# Fitting a minibinder to an acidic face of a response regulator

How does a small protein grip a greasy patch bordered by negative charge? Nonpolar surface favors burial, but carboxylates give up their water reluctantly unless a polar partner takes its place. That is the problem this response regulator from Bacillota poses for a 66-residue helical minibinder.

Structures and outcomes here are computed, not measured, with each edit's effect inferred from how a prediction rates the interface.

Target: MEGFCLLCVSRSDRAGKQKRDISGISEKLEGKRILLAEDNDLNAEIAETLLEEMKAEVIRAEDGSMCVDKLKEKPEGYFDMILMDIQMPNINGYTATKMIRGLKDSKAQIPIIAMTANAYEEDRQKAHEAGMNGFIAKPLDVDEMIRVLGEIMKTGE

Starting binder: ESFYDRLRRRLIQRLRRSPEFRRYLEAIRNGDEEELFEAPDDDESEQSAIQLMSILRQLGIIDSDQ

Predicted complex (target, then binder):
């Protein structure tokens, strides 16, 4: 049960100034399939490019409803994690996460990482209450994304 | 070629293929990045510009002009 916002909390104090050796972590996404819920084309292009350089396969959902639908359409284990933008029209990322956590098979346990422009303590609490496993602040930081996503793919390691 | 070198190259390639994003890249190359924030479109355009400037700065494509 150590997955709650531990990464988010430690991230808020680092301010992006620290470049640790991340080369080994970046390879941990090879062969992984990530569902990206992002409604903004520019943000999606940036995230897709970054994730593909980490050797992940990316499937985009343009809103929260499509994210839930794409997850449900595929077999269990098809997706390894979800990157979930919070600020989406129609169904926001918190609502989409709650819907996913209500599924009755192993898909309900998929790692979900929030992406949001608002990284305050209140936002972290909301992510935790919705069932999210981690948190990445916008604008996206390359080193932070590699670290957070790599740690999540260790299955809580 | 490093991870960051590949990311830089591929990001530029993908952004050049979109007419909308090509305008952003051209403004940045010409030193006119202030125009991206003064566009009257909406808040989404401003947030997109902030994200783009942040990633390009991280990759060394533009200066860390603070």
């Amino acid at each position: 049960m150590e997955g709650f916002c531990l990464l988010c909390v430690s991230r808020s104090d680092r301010a992006g100034k620290q470049k640790r050796d991340i080369s080994g972590i970046s390879e941990k996404l090879e062969g992984k399939r990530i569902l990206l819920a992002e409604d903004n084309d520019l943000n999606a292009e940036i995230a897709e490019t970054l994730l593909e350089e980490m050797k992940a396969e990316v499937i985009r959902a343009e809103d929260g409803s499509m994210c839930v639908d794409k997850l449900k359409e595929k077999p269990e284990g098809y997706f390894d994690m979800i990157l979930m933008d919070i600020q989406m029209p129609n169904i926001n990322g918190y609502t989409a996460t709650k819907m996913i956590r209500g599924l009755k098979d192993s898909k309900a346990q998929i790692p979900i990482i929030a992406m949001t422009a608002n990284a305050y303590e209140e936002d972290r609490q909301k992510a935790h209450e919705a069932g999210m496993n981690g948190f990445i602040a916008k604008p996206l930081d390359v080193d932070e994304m590699i670290r957070v996503l790599g740690e999540i793919m260790k299955t809580g390691e | 070629e490093s991870f960051y070198d590949r990311l830089r190259r591929r990001l530029i390639q993908r952004l050049r293929r979109s007419p909308e994003f090509r305008r952003y890249l051209e403004a940045i190359r010409n030193g006119d990045e202030e125009e991206l924030f003064e566009a009257p479109d909406d808040d989404e355009s401003e947030q997109s510009a902030i994200q783009l400037m942040s990633i390009l700065r991280q990759l060394g494509i533009i200066d860390s002009d603070q």

The binder's helix 1 lies along the target helix bearing I46, T49 and E53. Helix 2 meets target L42, and helix 4 reaches the target loop around P139. Each step edits the reference, meaning the best design so far, and is compared with it.

## Step 1: R6Q+I55L+Q58H

Binder R6, in helix 1, forms a salt bridge with target E53. In helix 4, I55 rests against target I46, while Q58 lies on target D141 and hydrogen-bonds to the backbone of L140 and V142.

The combination ranks far worse and is dropped. The prediction cannot place the binder reliably, so the new contacts are unknown. Disturbing polar anchors on both helices could be responsible, but no edit can be singled out.

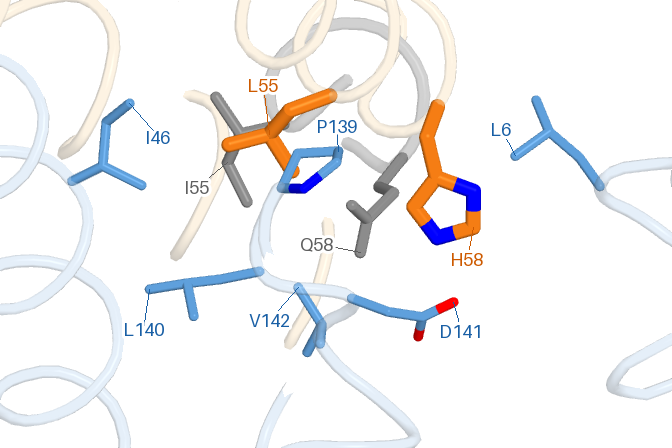
Binder edits Q58H and I55L, with old side chains in gray and new in orange, near target residues including I46, L140 and V142 in blue. Only one of the repeated predictions is pictured each time, with dashes for its possible hydrogen bonds; the description keeps to bonds found in a majority of the models.

## Step 2: E44D

Binder E44, in helix 4, sits near the like-charged target D39. Shortening it leaves computed binding about level, and the reference stays. Binder F3 picks up target S26, but the aspartate remains near D39, so any repulsion probably persists.

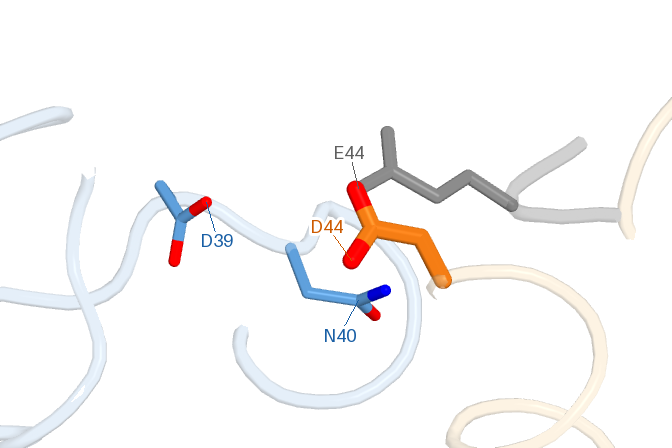
Binder edit E44D beside target D39 and N40.

## Step 3: S45N

Binder S45, also in helix 4, has no lasting contact with the target. Asparagine ranks about the same and is not kept. It finds no partner either, which likely explains the indifference.

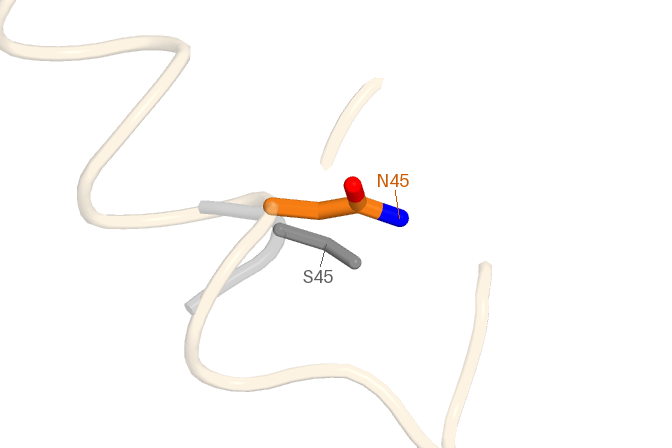
Binder edit S45N, with no target residue near enough to draw.

## Step 4: L15A

Binder L15, in helix 1, only grazes target L42. Trimming it is predicted to destabilize the complex, so leucine stays.

Alanine makes no persistent target contact, although binder R10 gains target T49 and binder L52 gains target I46. These contacts do not explain the loss. Leucine may help support the binder's own fold.

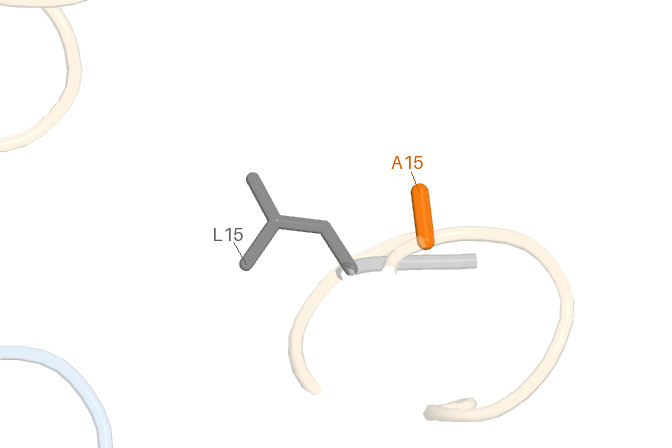
Binder edit L15A, with the old binder overlaid on the new pose and no target residue in range.

## Step 5: L7M

From helix 1, binder L7 nestles among target T49, L50, E53 and V142. Methionine comes out behind in the prediction and is discarded.

It keeps those partners except T49, the binder shifts, and binder R10 loses its salt bridge to target E52. Branched leucine plausibly fills this hollow better than a longer, more flexible chain.

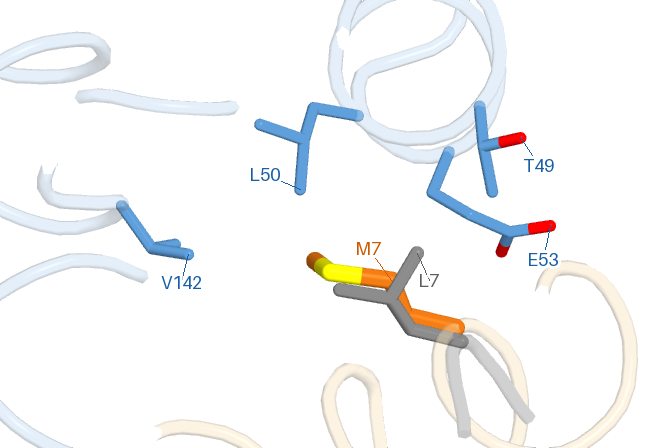
Binder edit L7M among target T49, L50, E53 and V142, with the old binder overlaid on the new pose.

## Step 6: F21W

Binder F21, in helix 2, lies against target D41, L42 and E45. The larger ring brings no clear predicted change, and phenylalanine is retained. Tryptophan holds no consistent target contact, so the contacts leave the tie unexplained.

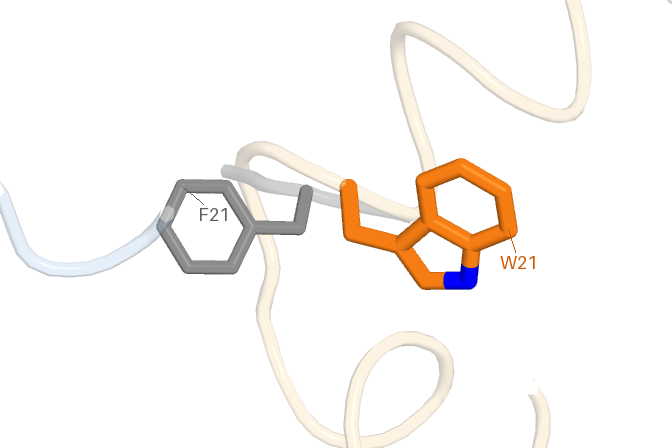
Binder edit F21W, with the old binder overlaid on the new pose and no target residue close enough to show.

## Step 7: S45N+Q47E+S48G

In helix 4, binder S45 and Q47 have no regular target partners, while S48 hydrogen-bonds to target N40 and leans on L42. Computed binding goes up, and all three edits enter the new reference.

Binder N45 remains unengaged, E47 brushes target N43, and G48 lightly meets target N40, L42 and N43. Binder E44 gains a backbone hydrogen bond to target N40, and binder L52 reaches target I46. Removing the serine side chain may let the helix settle more snugly, but only S45N has been tried alone, and the credit cannot be divided.

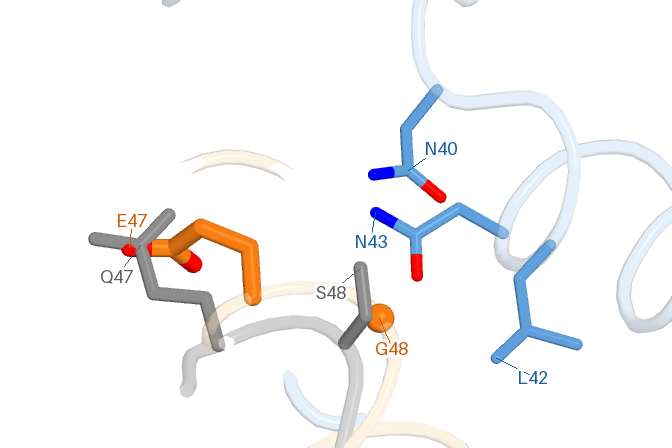
Binder edits S48G and Q47E facing target N40, L42 and N43.

## Step 8: I50T

Binder I50, in helix 4, makes glancing contact with target P139. The prediction is essentially unmoved by threonine, and the reference holds. The contact stays just as light, suggesting that little depends on nonpolar bulk here.

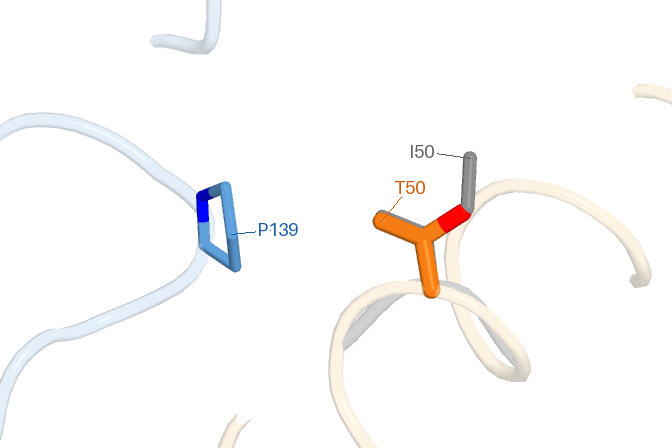
Binder edit I50T next to target P139.

## Step 9: R10N+R14V+Q51Y

Both helix 1 arginines lie on target T49. Binder R10 forms salt bridges with target E52 and E53, while R14 pairs with target E45, E48 and E52 and hydrogen-bonds to T49. In helix 4, Q51 touches target N43, I46 and P139 and hydrogen-bonds to the L140 backbone.

The result is a large predicted loss, and nothing is kept. Binder N10 hydrogen-bonds to target E53 and V14 touches target E45, but their salt bridges are gone. Binder Y51 still packs but lacks the backbone bond, and binder F3, Y4 and F21 also shed contacts. Removing positive charge from such an acidic surface is a likely cause, though tyrosine may contribute.

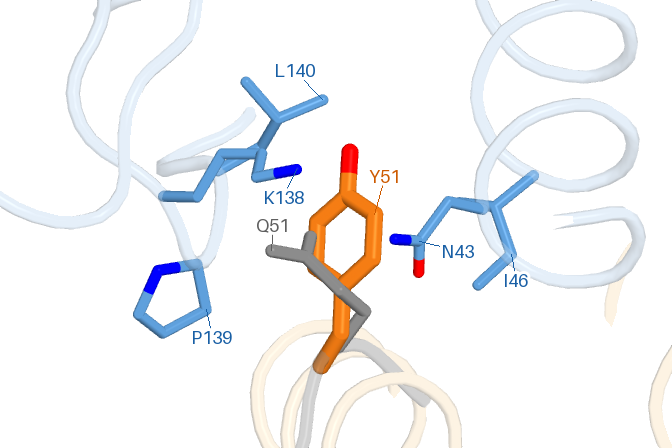
Binder edit Q51Y amid target N43, I46, K138, P139 and L140.

## Step 10: A49V

Binder A49, in helix 4, just reaches target L42. Valine is predicted to stabilize the complex and joins the reference.

Its contact with L42 is still marginal, so the gain has no obvious source at the interface. The extra methyl groups may firm up the binder's packing beside that leucine.

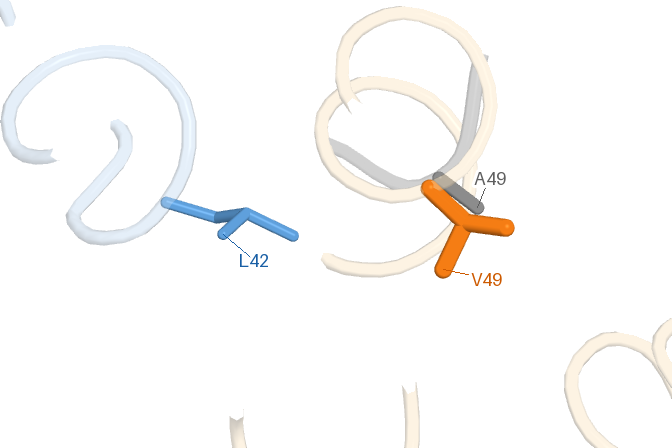
Binder edit A49V near target L42.

## Step 11: F21W+I50V+I55M

Binder F21 covers target D41, L42 and E45, binder I50 skims target P139, and binder I55 meets target I46. Together the edits fall far behind in the prediction and are set aside.

Tryptophan loses target D41, valine still skims P139, and methionine adds target V142. Reshaping side chains on both sides of the nonpolar patch may spoil the fit despite that added contact.

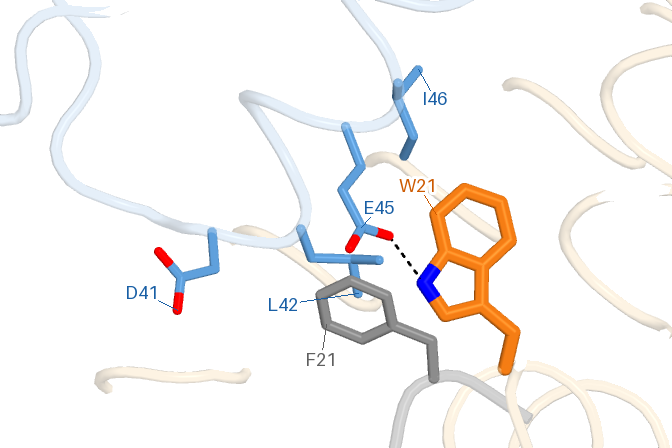
Binder edit F21W, from the combination, with target D41, L42, E45 and I46.

## Step 12: F21W

This edit returns alone, now on the updated reference, where binder F21 still contacts target D41, L42 and E45. It ranks worse and is not adopted.

Tryptophan trades target D41 for I46 and hydrogen-bonds to E45. Given the tie in step 6, its cost seems to depend on context: the revised helix 4 may accommodate a larger ring less easily.

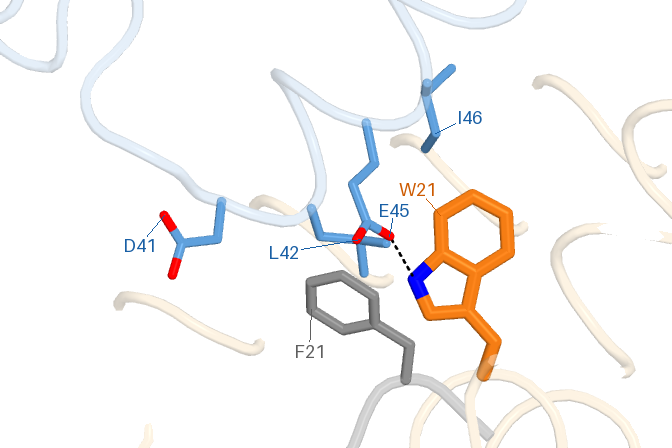
Binder edit F21W alone, with target D41, L42, E45 and I46.

## Step 13: F21W+Y24F+A39L

Binder F21 again starts on target D41, L42 and E45. Its helix 2 neighbor Y24 shares L42, while binder loop residue A39 has no settled target contact. Computed binding drops sharply, leaving the reference in place.

Tryptophan keeps only L42, and neither F24 nor L39 engages the target. Helix 2 appears to loosen its hold, though each edit's share is unclear.

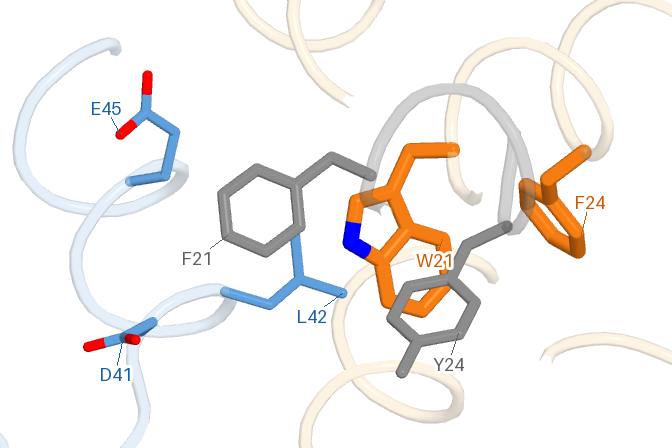
Binder edits F21W and Y24F near target D41, L42 and E45.

## Step 14: E44Y+E47Y+S54M

Along helix 4, binder E44 brushes target N40 and S54 rests on target P139. Binder E47, though near target D85, now hydrogen-bonds to target N43 and forms a salt bridge with K138. The set is predicted to destabilize the complex greatly and is dropped.

Binder Y44 finds no partner, Y47 exchanges the polar links for contact with target A117, and M54 stays on P139. Contacts elsewhere rearrange, with binder F21 losing target D41 and E45. The lost polar links and weaker helix 2 packing may both matter.

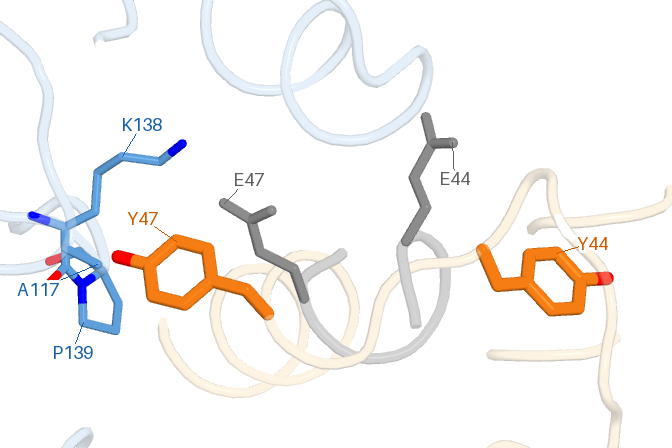
Binder edits E47Y and E44Y with target A117, K138 and P139, the old binder overlaid on the new pose.

## Step 15: Y4K

Binder Y4, in helix 1, lies on target V142 and hydrogen-bonds to D143. Lysine ranks roughly level, so tyrosine stays. The new chain still touches V142 and forms a salt bridge with D143, apparently covering both of tyrosine's jobs.

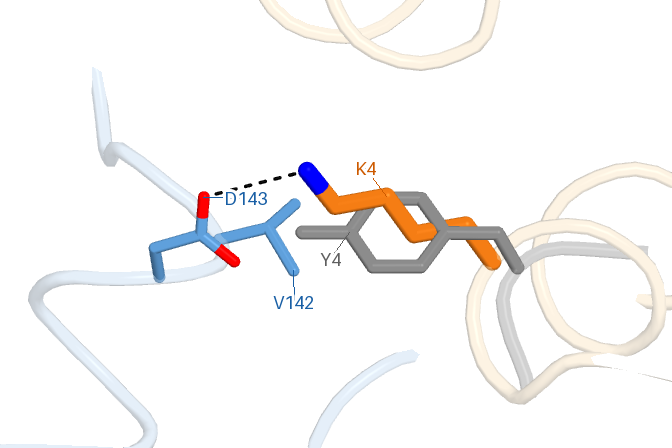
Binder edit Y4K beside target V142 and D143.

## Step 16: F21L+L52V+I55L

Binder F21 contacts target D41, L42 and E45. From helix 4, L52 spans target L42 and I46, and I55 also meets I46. A steep predicted loss follows, and the reference is unchanged.

Binder L21 lets go of target D41, while V52 and L55 keep their partners. Binder R10 gains a salt bridge to target E52, but helix 1 loses packing against target E45, I46 and L50. Even conservative nonpolar swaps may, in combination, alter how the whole bundle sits.

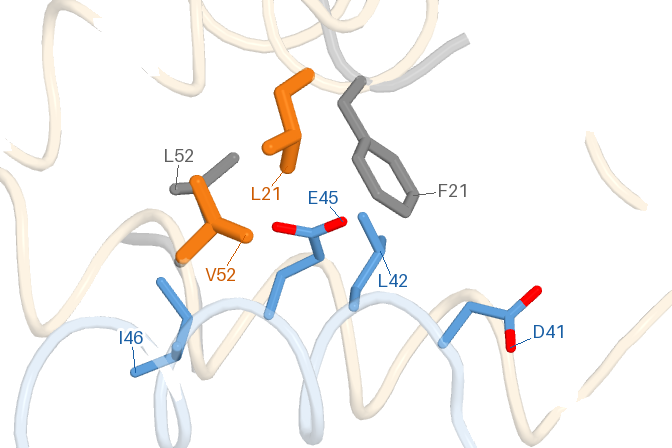
Binder edits F21L and L52V against target D41, L42, E45 and I46.

## What this target wants

The best design, from step 10, carries S45N+Q47E+S48G+A49V and ranks far better than the start in the prediction.

Final binder: ESFYDRLRRRLIQRLRRSPEFRRYLEAIRNGDEEELFEAPDDDENEEGVIQLMSILRQLGIIDSDQ

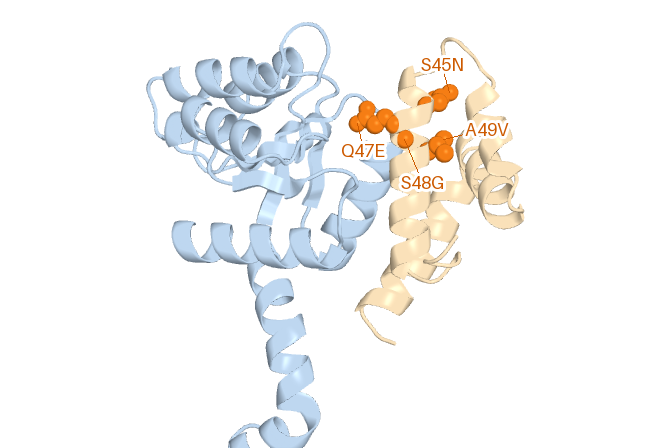
The final complex, with the target pale blue, the binder pale orange and side chains that differ from the start as orange spheres.

The predictions favor a closely fitted nonpolar center. Binder F3, L7 and L11 cover the target patch around I46, L50 and V142, while binder F21, Y24, L52 and I55 gather around target L42 and I46. Single edits support leucine at binder positions 7 and 15, valine at 49 and, in the final context, phenylalanine at 21. Glycine at 48 and glutamate at 47 are favored as part of a group.

Around that center, the favored design uses polar partners: binder R6, R10 and R14 for the target's glutamates, binder E47 for target N43 and K138, and binder Q51 and Q58 for the target's loop backbone. Evidence for these comes from modelled contacts and combined edits. Binder positions 4, 44, 45 and 50 tolerate the single edits tried.

The predictions argue against stripping away those polar partners, reshaping several packed side chains at once, or trimming a residue simply because it makes little contact with the target.